Improving a minibinder against a GntR family regulator

The target is a DNA-binding transcriptional regulator of the GntR family from Nocardiopsaceae, and the sequence used here may be a single domain of it. The binding site combines a loop near its N-terminus with nearby helices and a short turn between two of them.

Target sequence: MAIDLDGPEFLRDQVAAILRGRISSGEYPPRRRIPPELELMDEFKVSRPTVRAALSILEAEGLIVTLRGKGRYVTGHLPPDANE

Starting design, a minibinder of 69 residues: MSLKERIKKKPLRILLEIVDKIAEINAEIFERLLRKIKGKLAKRVRRISRKIHQIFYKIQARILRKILA

Predicted complex (target, then binder):
Amino acid sequence: MAIDLDGPEFLRDQVAAILRGRISSGEYPPRRRIPPELELMDEFKVSRPTVRAALSILEAEGLIVTLRGKGRYVTGHLPPDANE
Amino acid sequence: MSLKERIKKKPLRILLEIVDKIAEINAEIFERLLRKIKGKLAKRVRRISRKIHQIFYKIQARILRKILA
């Protein structure tokens, strides 16, 4: 599938939209890790701050969570972490 | 990663943070400009922004790969 970042939206918003679609479609299933920042940078050919901004949008929307030392996970059923 | 490896990679982490900040400022400048312009001019400016993003990506990815190696 081709990555199309030619829309009029800002790059961070376009990247966020693509990743949001992957989460909603189940390409990134609940409770599973999403690719690390470097892999997302390589895929989209965008700067590291742009990837981080897109991920922050998704985290603010409650679609992903960052688990220190483990990466970022799709929400829905969070991995146990201090009795959650 | 050993303490020696962490100390050796501290300059790379500092460099990455600097490049990240420059890339962030650059993106903010383009976003402000793009909010003000439309049509064919905006399309050209987005293309330039895309090329600059790719330059920052290449630099940042190279640094990050060295940190992770």

Two binder helices meet this site. From the first, Asp20 and Glu31 form salt bridges with the target's Arg48 and Arg12, respectively. The second runs from the target's N-terminal loop, past Val46, to Leu38 and Asp42. All structures and outcomes here are computed, and none has been confirmed by experiment.

The first variant carries L68E, near the end of the second helix, and ranks about the same as the starting design. Leucine only grazes the target's Leu38, and so does glutamate. A few contacts shift elsewhere, but the position seems too peripheral for the choice between a nonpolar and a charged side chain to matter. The change is not kept.

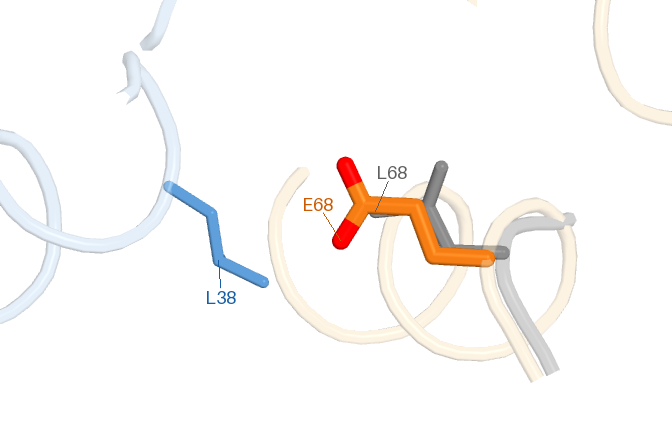
L68E beside the target's Leu38, with the old side chain in gray, the new one in orange and the target in blue. Throughout, dashed lines are the polar contacts of just the one model drawn; the text goes by what most predictions agree on, which may be fewer bonds.

Q60Y, in the second helix, makes the predicted affinity much lower. The binder's Gln60 rests against the target's Ser47 and Arg48 and hydrogen bonds to the backbone of the latter. With tyrosine, the model cannot place the binder reliably. A rigid aromatic ring may be too large for a spot so close to the target's main chain, and the starting design stays in place.

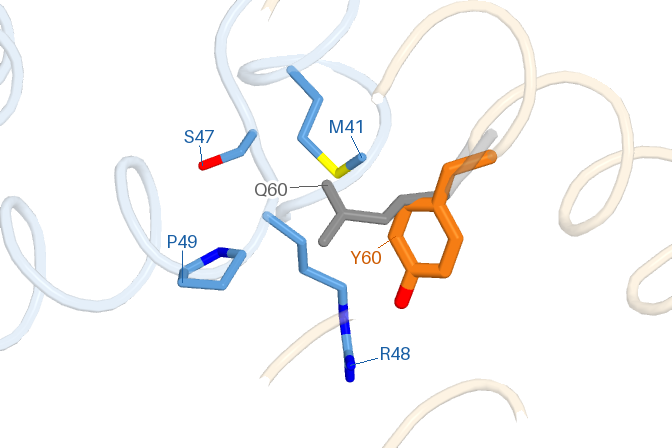
Q60Y laid onto the earlier design's pose, with the target's Met41, Ser47, Arg48 and Pro49.

N26S and R35K, both in the first helix, together rank better. Position 26 has no lasting contact with the target as either residue. The binder's Arg35 lies against the target's Phe10 but also near the positive charge of its Arg12, whereas Lys35 only brushes Phe10. Elsewhere, the binder's His53 trades a hydrogen bond to the target's Thr50 for one to the Ser47 backbone. Relief of charge repulsion is a plausible reason for the gain, though neither change is tested alone. This becomes the best design so far.

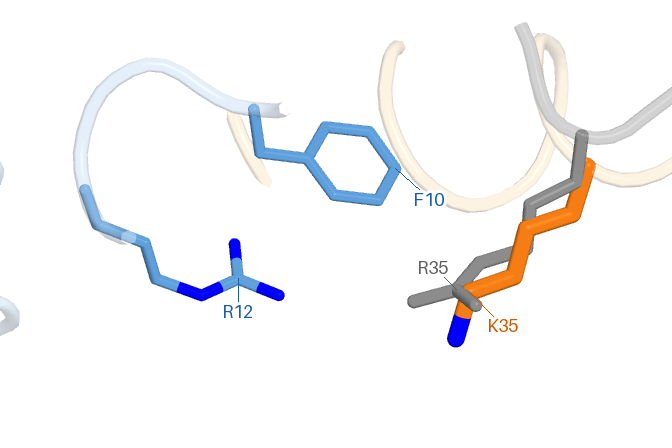
R35K with the target's Phe10 and Arg12.

Adding Y57Q and L64M to that design is computed to be strongly unfavorable. The binder's Tyr57 nestles among the target's Met41, Asp42, Lys45 and Val46 and hydrogen bonds to Asp42, while its Leu64 leans on the target's Leu38. The variant has no dependable binding arrangement. Glutamine cannot offer the broad surface of a ring, but the more flexible methionine may share the blame. Both changes are dropped.

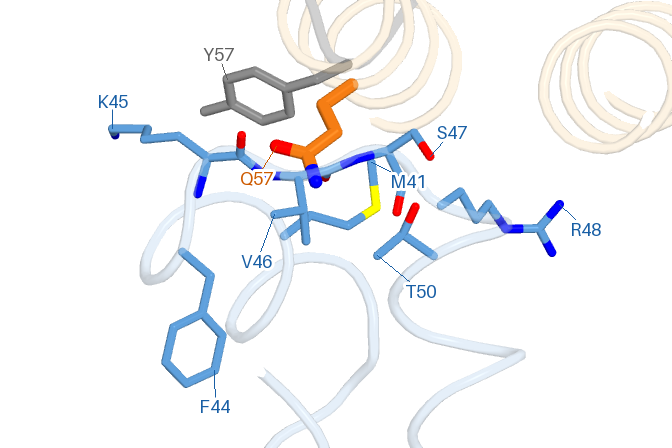
Y57Q overlaid on the earlier pose, among target residues including Met41, Lys45 and Val46.

With Q54Y, in the middle of the second helix, predicted affinity is higher. The binder's Gln54 hydrogen bonds to the backbone of the target's Lys45, and Tyr54 packs against that residue instead. Lysine has a long hydrocarbon stem that suits an aromatic ring, and such packing may be worth more than a hydrogen bond for which water competes. Q54Y joins N26S and R35K in the best design so far.

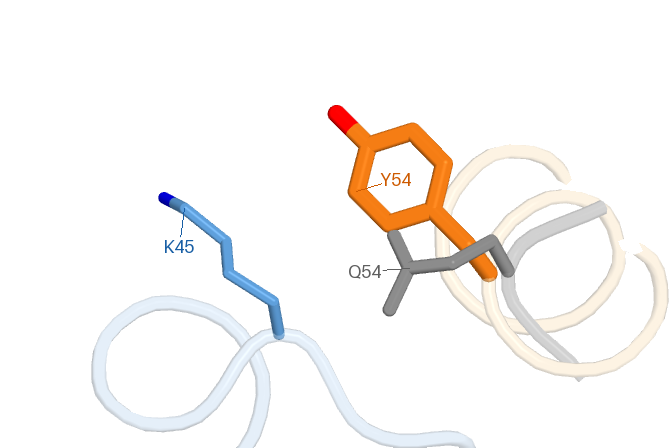
Q54Y next to the target's Lys45.

The variant with A61L and L64W ranks far worse and is set aside. The binder's Ala61 sits just within reach of the target's Leu38, Met41 and Asp42, and its Leu64 already touches Leu38. Once both are enlarged, the model finds no convincing fit. Crowding against this target helix is a reasonable inference, although the pair does not show which change is responsible.

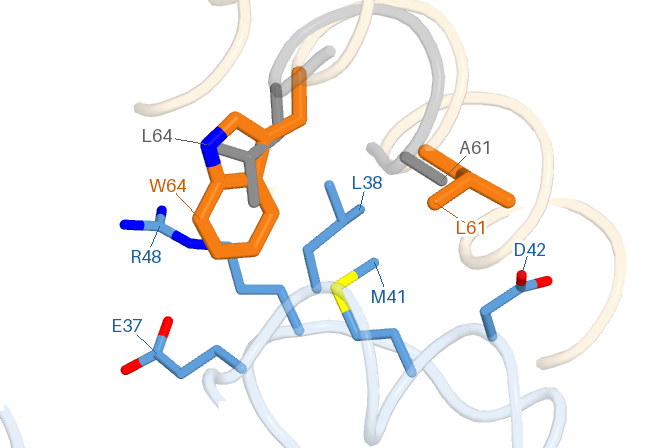
L64W and A61L with the target's Glu37, Leu38, Met41, Asp42 and Arg48.

Q60G is predicted to stabilize the complex. The binder gives up glutamine's packing and backbone hydrogen bond with the target's Arg48, and Gly60 makes only faint contact with the target's Met41. The contacts alone do not explain the gain, especially as glycine usually weakens a helix. Taken with the tyrosine result, it suggests that space is tight here and that removing the side chain lets the surrounding residues settle. Q60G is carried forward.

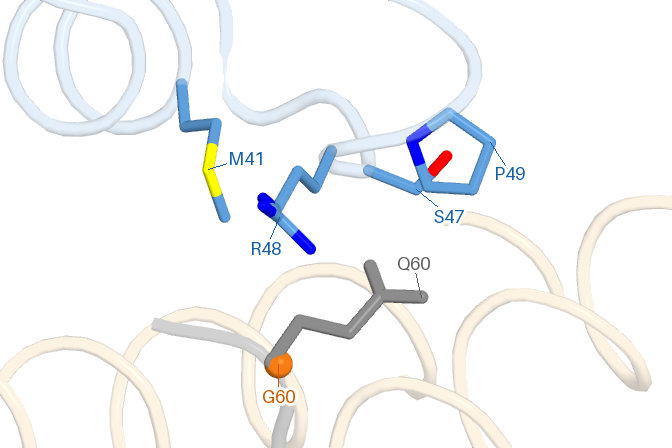
Q60G with the target's Met41, Ser47, Arg48 and Pro49.

D20N with R47K makes the binder less likely to bind, by the model. The binder's Asn20 still rests against the target's Arg48 and Pro49, but a neutral amide cannot keep aspartate's salt bridge to Arg48, and the binder's Leu16 loses touch with that arginine too. At position 47, a marginal contact with the target's Asp6 disappears. The missing charge pair seems the likelier cause, though it is not isolated. Neither change is kept.

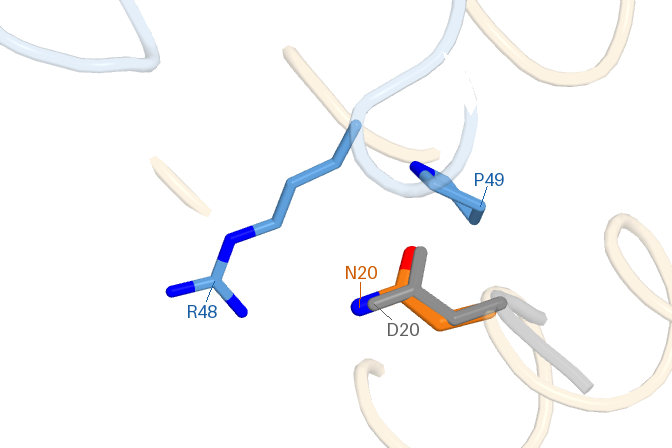
D20N beside the target's Arg48 and Pro49.

L64F on its own ranks far worse than the best design so far. Phenylalanine keeps leucine's contact with the target's Leu38 and also reaches its Arg48, so no lost contact accounts for the result. The wider ring may fit poorly or disturb the arginine, which would agree with the earlier variant containing tryptophan. Touching more of the target is not necessarily an advantage, and the binder keeps Leu64.

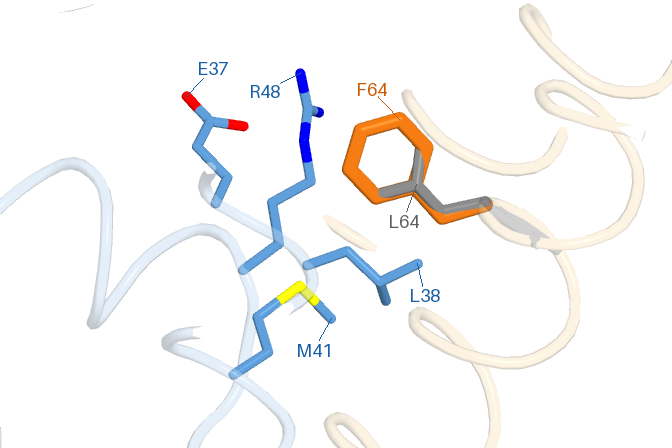
L64F among the target's Glu37, Leu38, Met41 and Arg48.

E24Q, in the first helix, is predicted to destabilize the complex greatly. The binder's Glu24 lies against the target's Pro49, and with glutamine the binder's placement becomes uncertain. The two side chains are nearly the same shape, so that contact is a poor explanation. The negative charge may matter, either over a longer range or within the binder itself. Glutamate is retained.

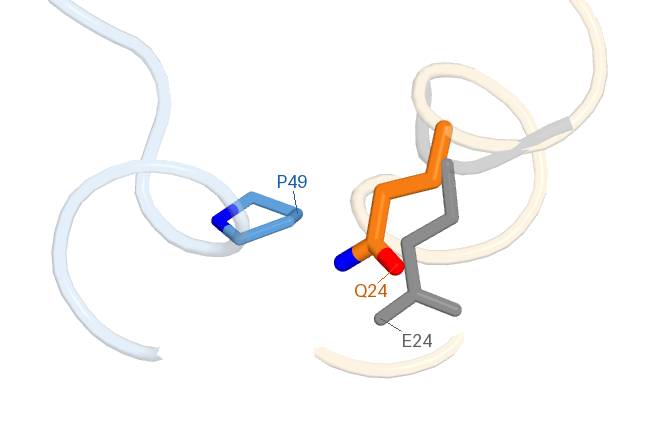
E24Q laid onto the earlier pose, near the target's Pro49.

Pairing D20N with F56L gives a much lower predicted affinity. Again the binder's Asn20 keeps its packing but lacks the salt bridge to the target's Arg48, and its Leu16 loses the same partner. Leucine at position 56 gives up phenylalanine's light contact with the target's Ser47. The binder's His53 also loses its hydrogen bond to the target's Thr50, which has returned in the best design so far. The drop exceeds that of the other D20N variant, hinting that Phe56 helps support the binder's interface. The pair is discarded.

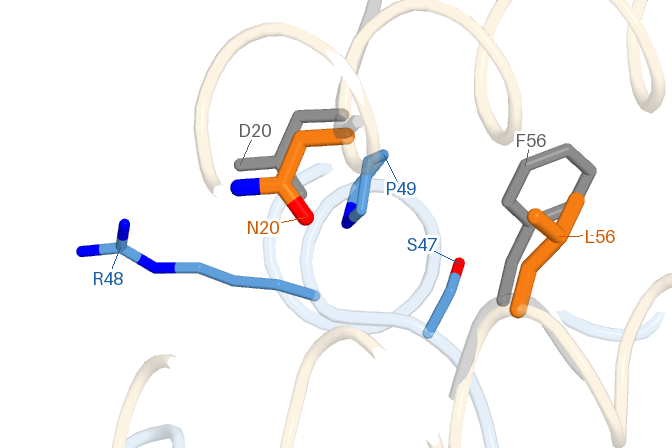
D20N and F56L with the target's Ser47, Arg48 and Pro49.

Y57V is computed to be highly unfavorable and is not adopted. Where tyrosine spans the target's Met41, Asp42, Lys45 and Val46, valine leaves the model without a trustworthy complex. A short, branched side chain presumably cannot cover that patch, and it has no group to hydrogen bond with Asp42.

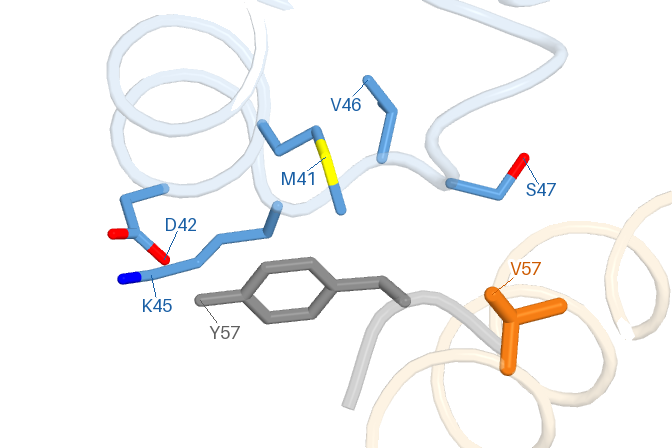
Y57V overlaid on the earlier pose, with the target's Met41, Asp42, Lys45, Val46 and Ser47.

Together, D20H and R65V rank far worse. The binder's Asp20 pairs with the target's Arg48, and its Arg65 pairs with the target's Asp42 while lying across Leu38. The variant has no well-defined position on the target. Removing a salt bridge from each helix could explain this, but the two costs cannot be separated. Both original residues stay.

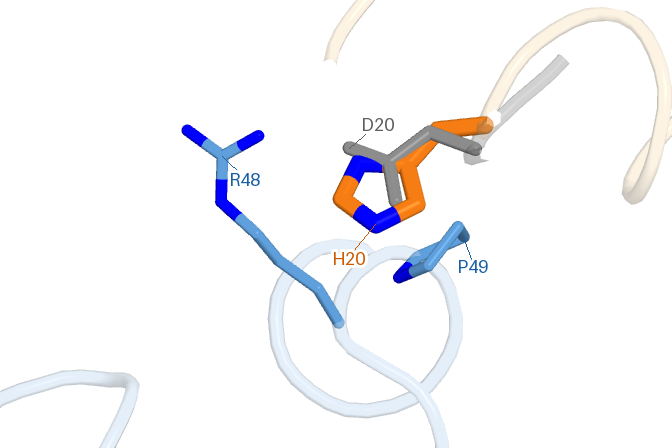
D20H laid onto the earlier pose, beside the target's Arg48 and Pro49.

A variant with A23M and R50F is much less likely to bind, by the model. The binder's Ala23 just reaches the target's Pro49, while its Arg50 hydrogen bonds to the target's backbone at Leu5, Gly7 and Glu9 and rests on Leu11. No reliable arrangement emerges after the changes. Phenylalanine's side chain can donate no hydrogen bonds, so the hold on this loop is probably lost, and methionine may add crowding. The variant is dropped.

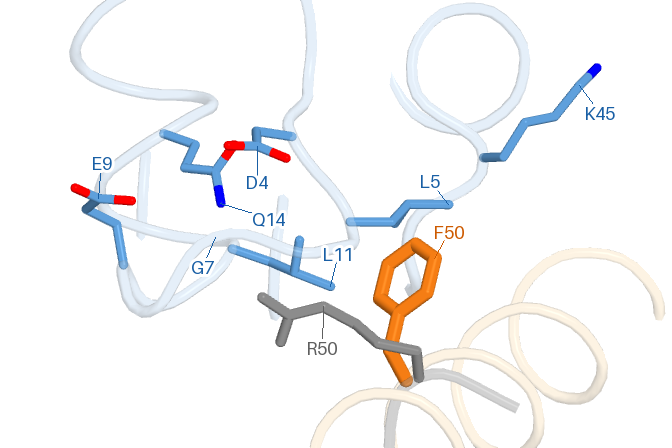
R50F overlaid on the earlier pose, with target residues including Leu5, Gly7, Glu9 and Leu11.

Predicted affinity is also much lower with Y57F. This change keeps the ring and removes only the hydroxyl that hydrogen bonds to the target's Asp42, yet the model no longer settles on a binding position. Alongside the valine result, this suggests that nonpolar packing is not enough here and that a polar tip must reach the aspartate. The binder keeps Tyr57.

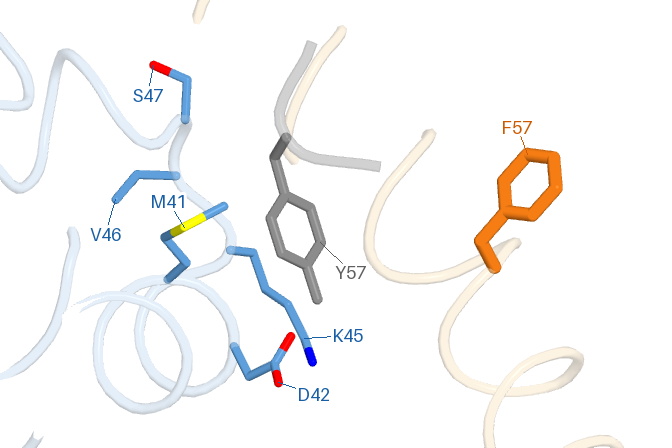
Y57F laid onto the earlier pose, with the target's Met41, Asp42, Lys45, Val46 and Ser47.

E24L ranks far worse and is rejected. Leucine might seem a natural partner for the nonpolar ring of the target's Pro49, where glutamate rests, but the resulting complex is too uncertain to interpret. Both a polar and a nonpolar neutral replacement have now fared badly, which again points to the charge, even though Glu24 shows no salt bridge to the target.

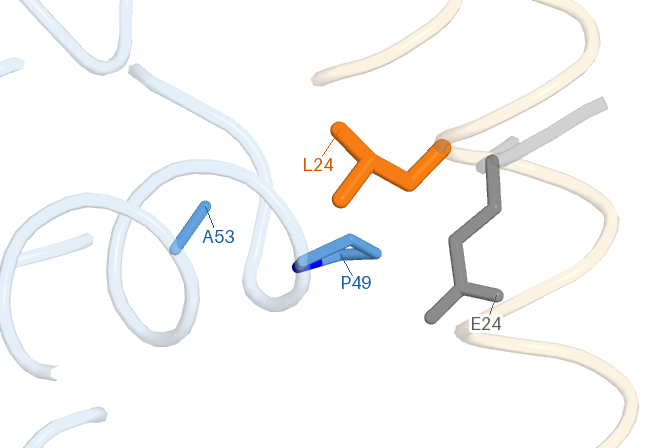
E24L near the target's Pro49 and Ala53.

S49Y combined with A61L is predicted to destabilize the complex severely. Position 49 has no consistent target contact before or after, and Leu61 loses alanine's light contacts with the target's Leu38, Met41 and Asp42. The whole binder shifts: its Glu28 replaces Glu31 as the partner of the target's Arg12, and its Leu16 and His53 part from the target's Arg48 and Leu11. Leucine may be pushing the helix away, although A61L is never tested alone. Neither change is carried forward.

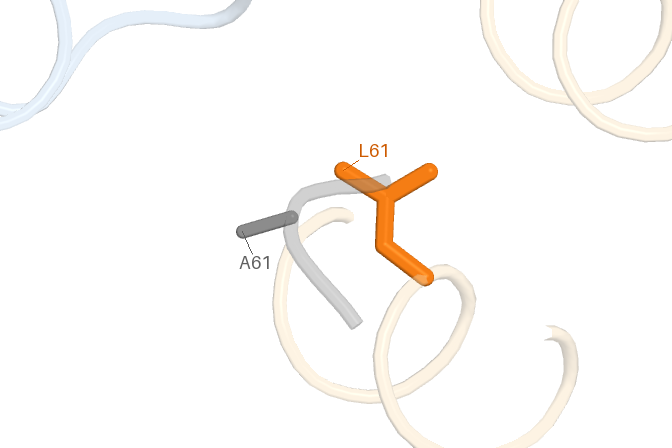
A61L, with the old binder laid onto the new pose.

R46K is computed to be very unfavorable. The binder's Arg46 lies against the target's Gly7 and Pro8 and hydrogen bonds to the Gly7 backbone, whereas lysine yields no clear binding arrangement. Since the charge is unchanged, the loop probably favors arginine's longer reach and flat guanidinium group. Arginine stays.

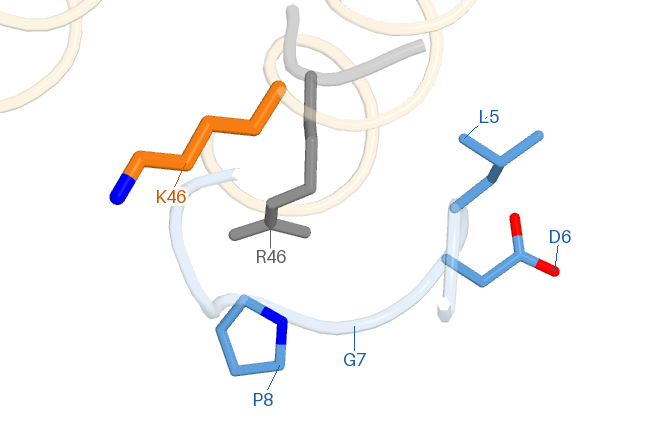
R46K overlaid on the earlier pose, with the target's Leu5, Asp6, Gly7 and Pro8.

Y57S with R65V ranks far worse than the best design so far. The binder's Ser57 leaves tyrosine's patch, touching the target's Ser47 and hydrogen bonding to the Arg48 backbone instead. Its Val65 only skims the target's Leu38 and cannot form arginine's salt bridge. The binder moves, and its Asp20 loses its packing against the target's Arg48 and Pro49. Losing both polar links to the target's Asp42 plausibly lets it slide, and the variant is not kept.

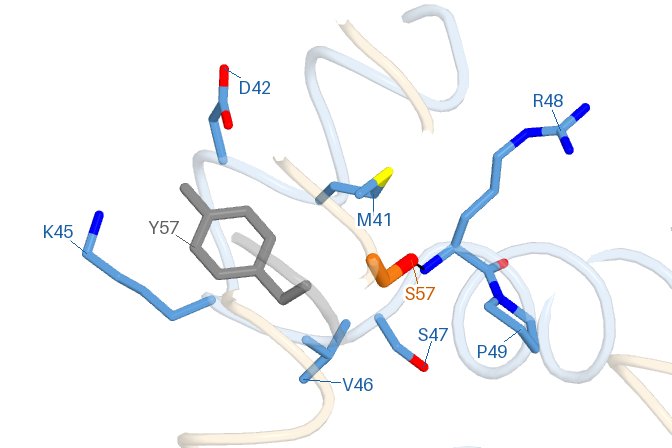
Y57S with target residues including Asp42, Ser47 and Arg48.

The best design overall carries N26S, R35K, Q54Y and Q60G. It ranks far better than the starting design, and its interface is predicted with confidence.

Final design: MSLKERIKKKPLRILLEIVDKIAEISAEIFERLLKKIKGKLAKRVRRISRKIHYIFYKIGARILRKILA

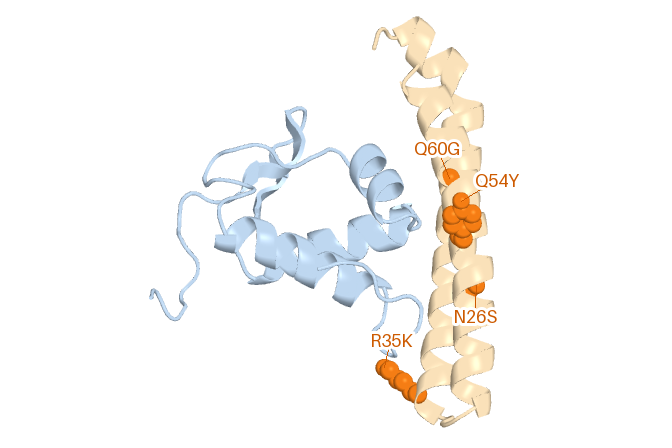
The whole final complex, with the target in pale blue, the binder in pale orange and side chains that differ from the start as orange spheres.

Against this target, the predictions favor a second helix anchored at both ends of the site. At one end, binder positions 46 and 50 carry arginines that hydrogen bond to the backbone of the target's N-terminal loop. At the other, tyrosine at 57 and arginine at 65 engage the target's Asp42, with leucine at 64 against its Leu38. Between them, histidine at 53 meets the target's Leu11, Val46 and Thr50, and tyrosine at 54 covers its Lys45. On the first helix, the favored design has acidic residues at 20 and 31 facing the target's Arg48 and Arg12, and keeps glutamate at 24. The evidence for positions 20, 50 and 65 comes from paired changes, and that for 31 and 53 from modelled contacts alone.

The predictions also favor glycine at binder position 60 and, less certainly, alanine at 61 and lysine at 35 together with serine at 26. They argue against added bulk at 60, 61 or 64, against neutralizing 20 or 24, and against assuming that a similar residue will do, as with lysine at 46 or phenylalanine at 57.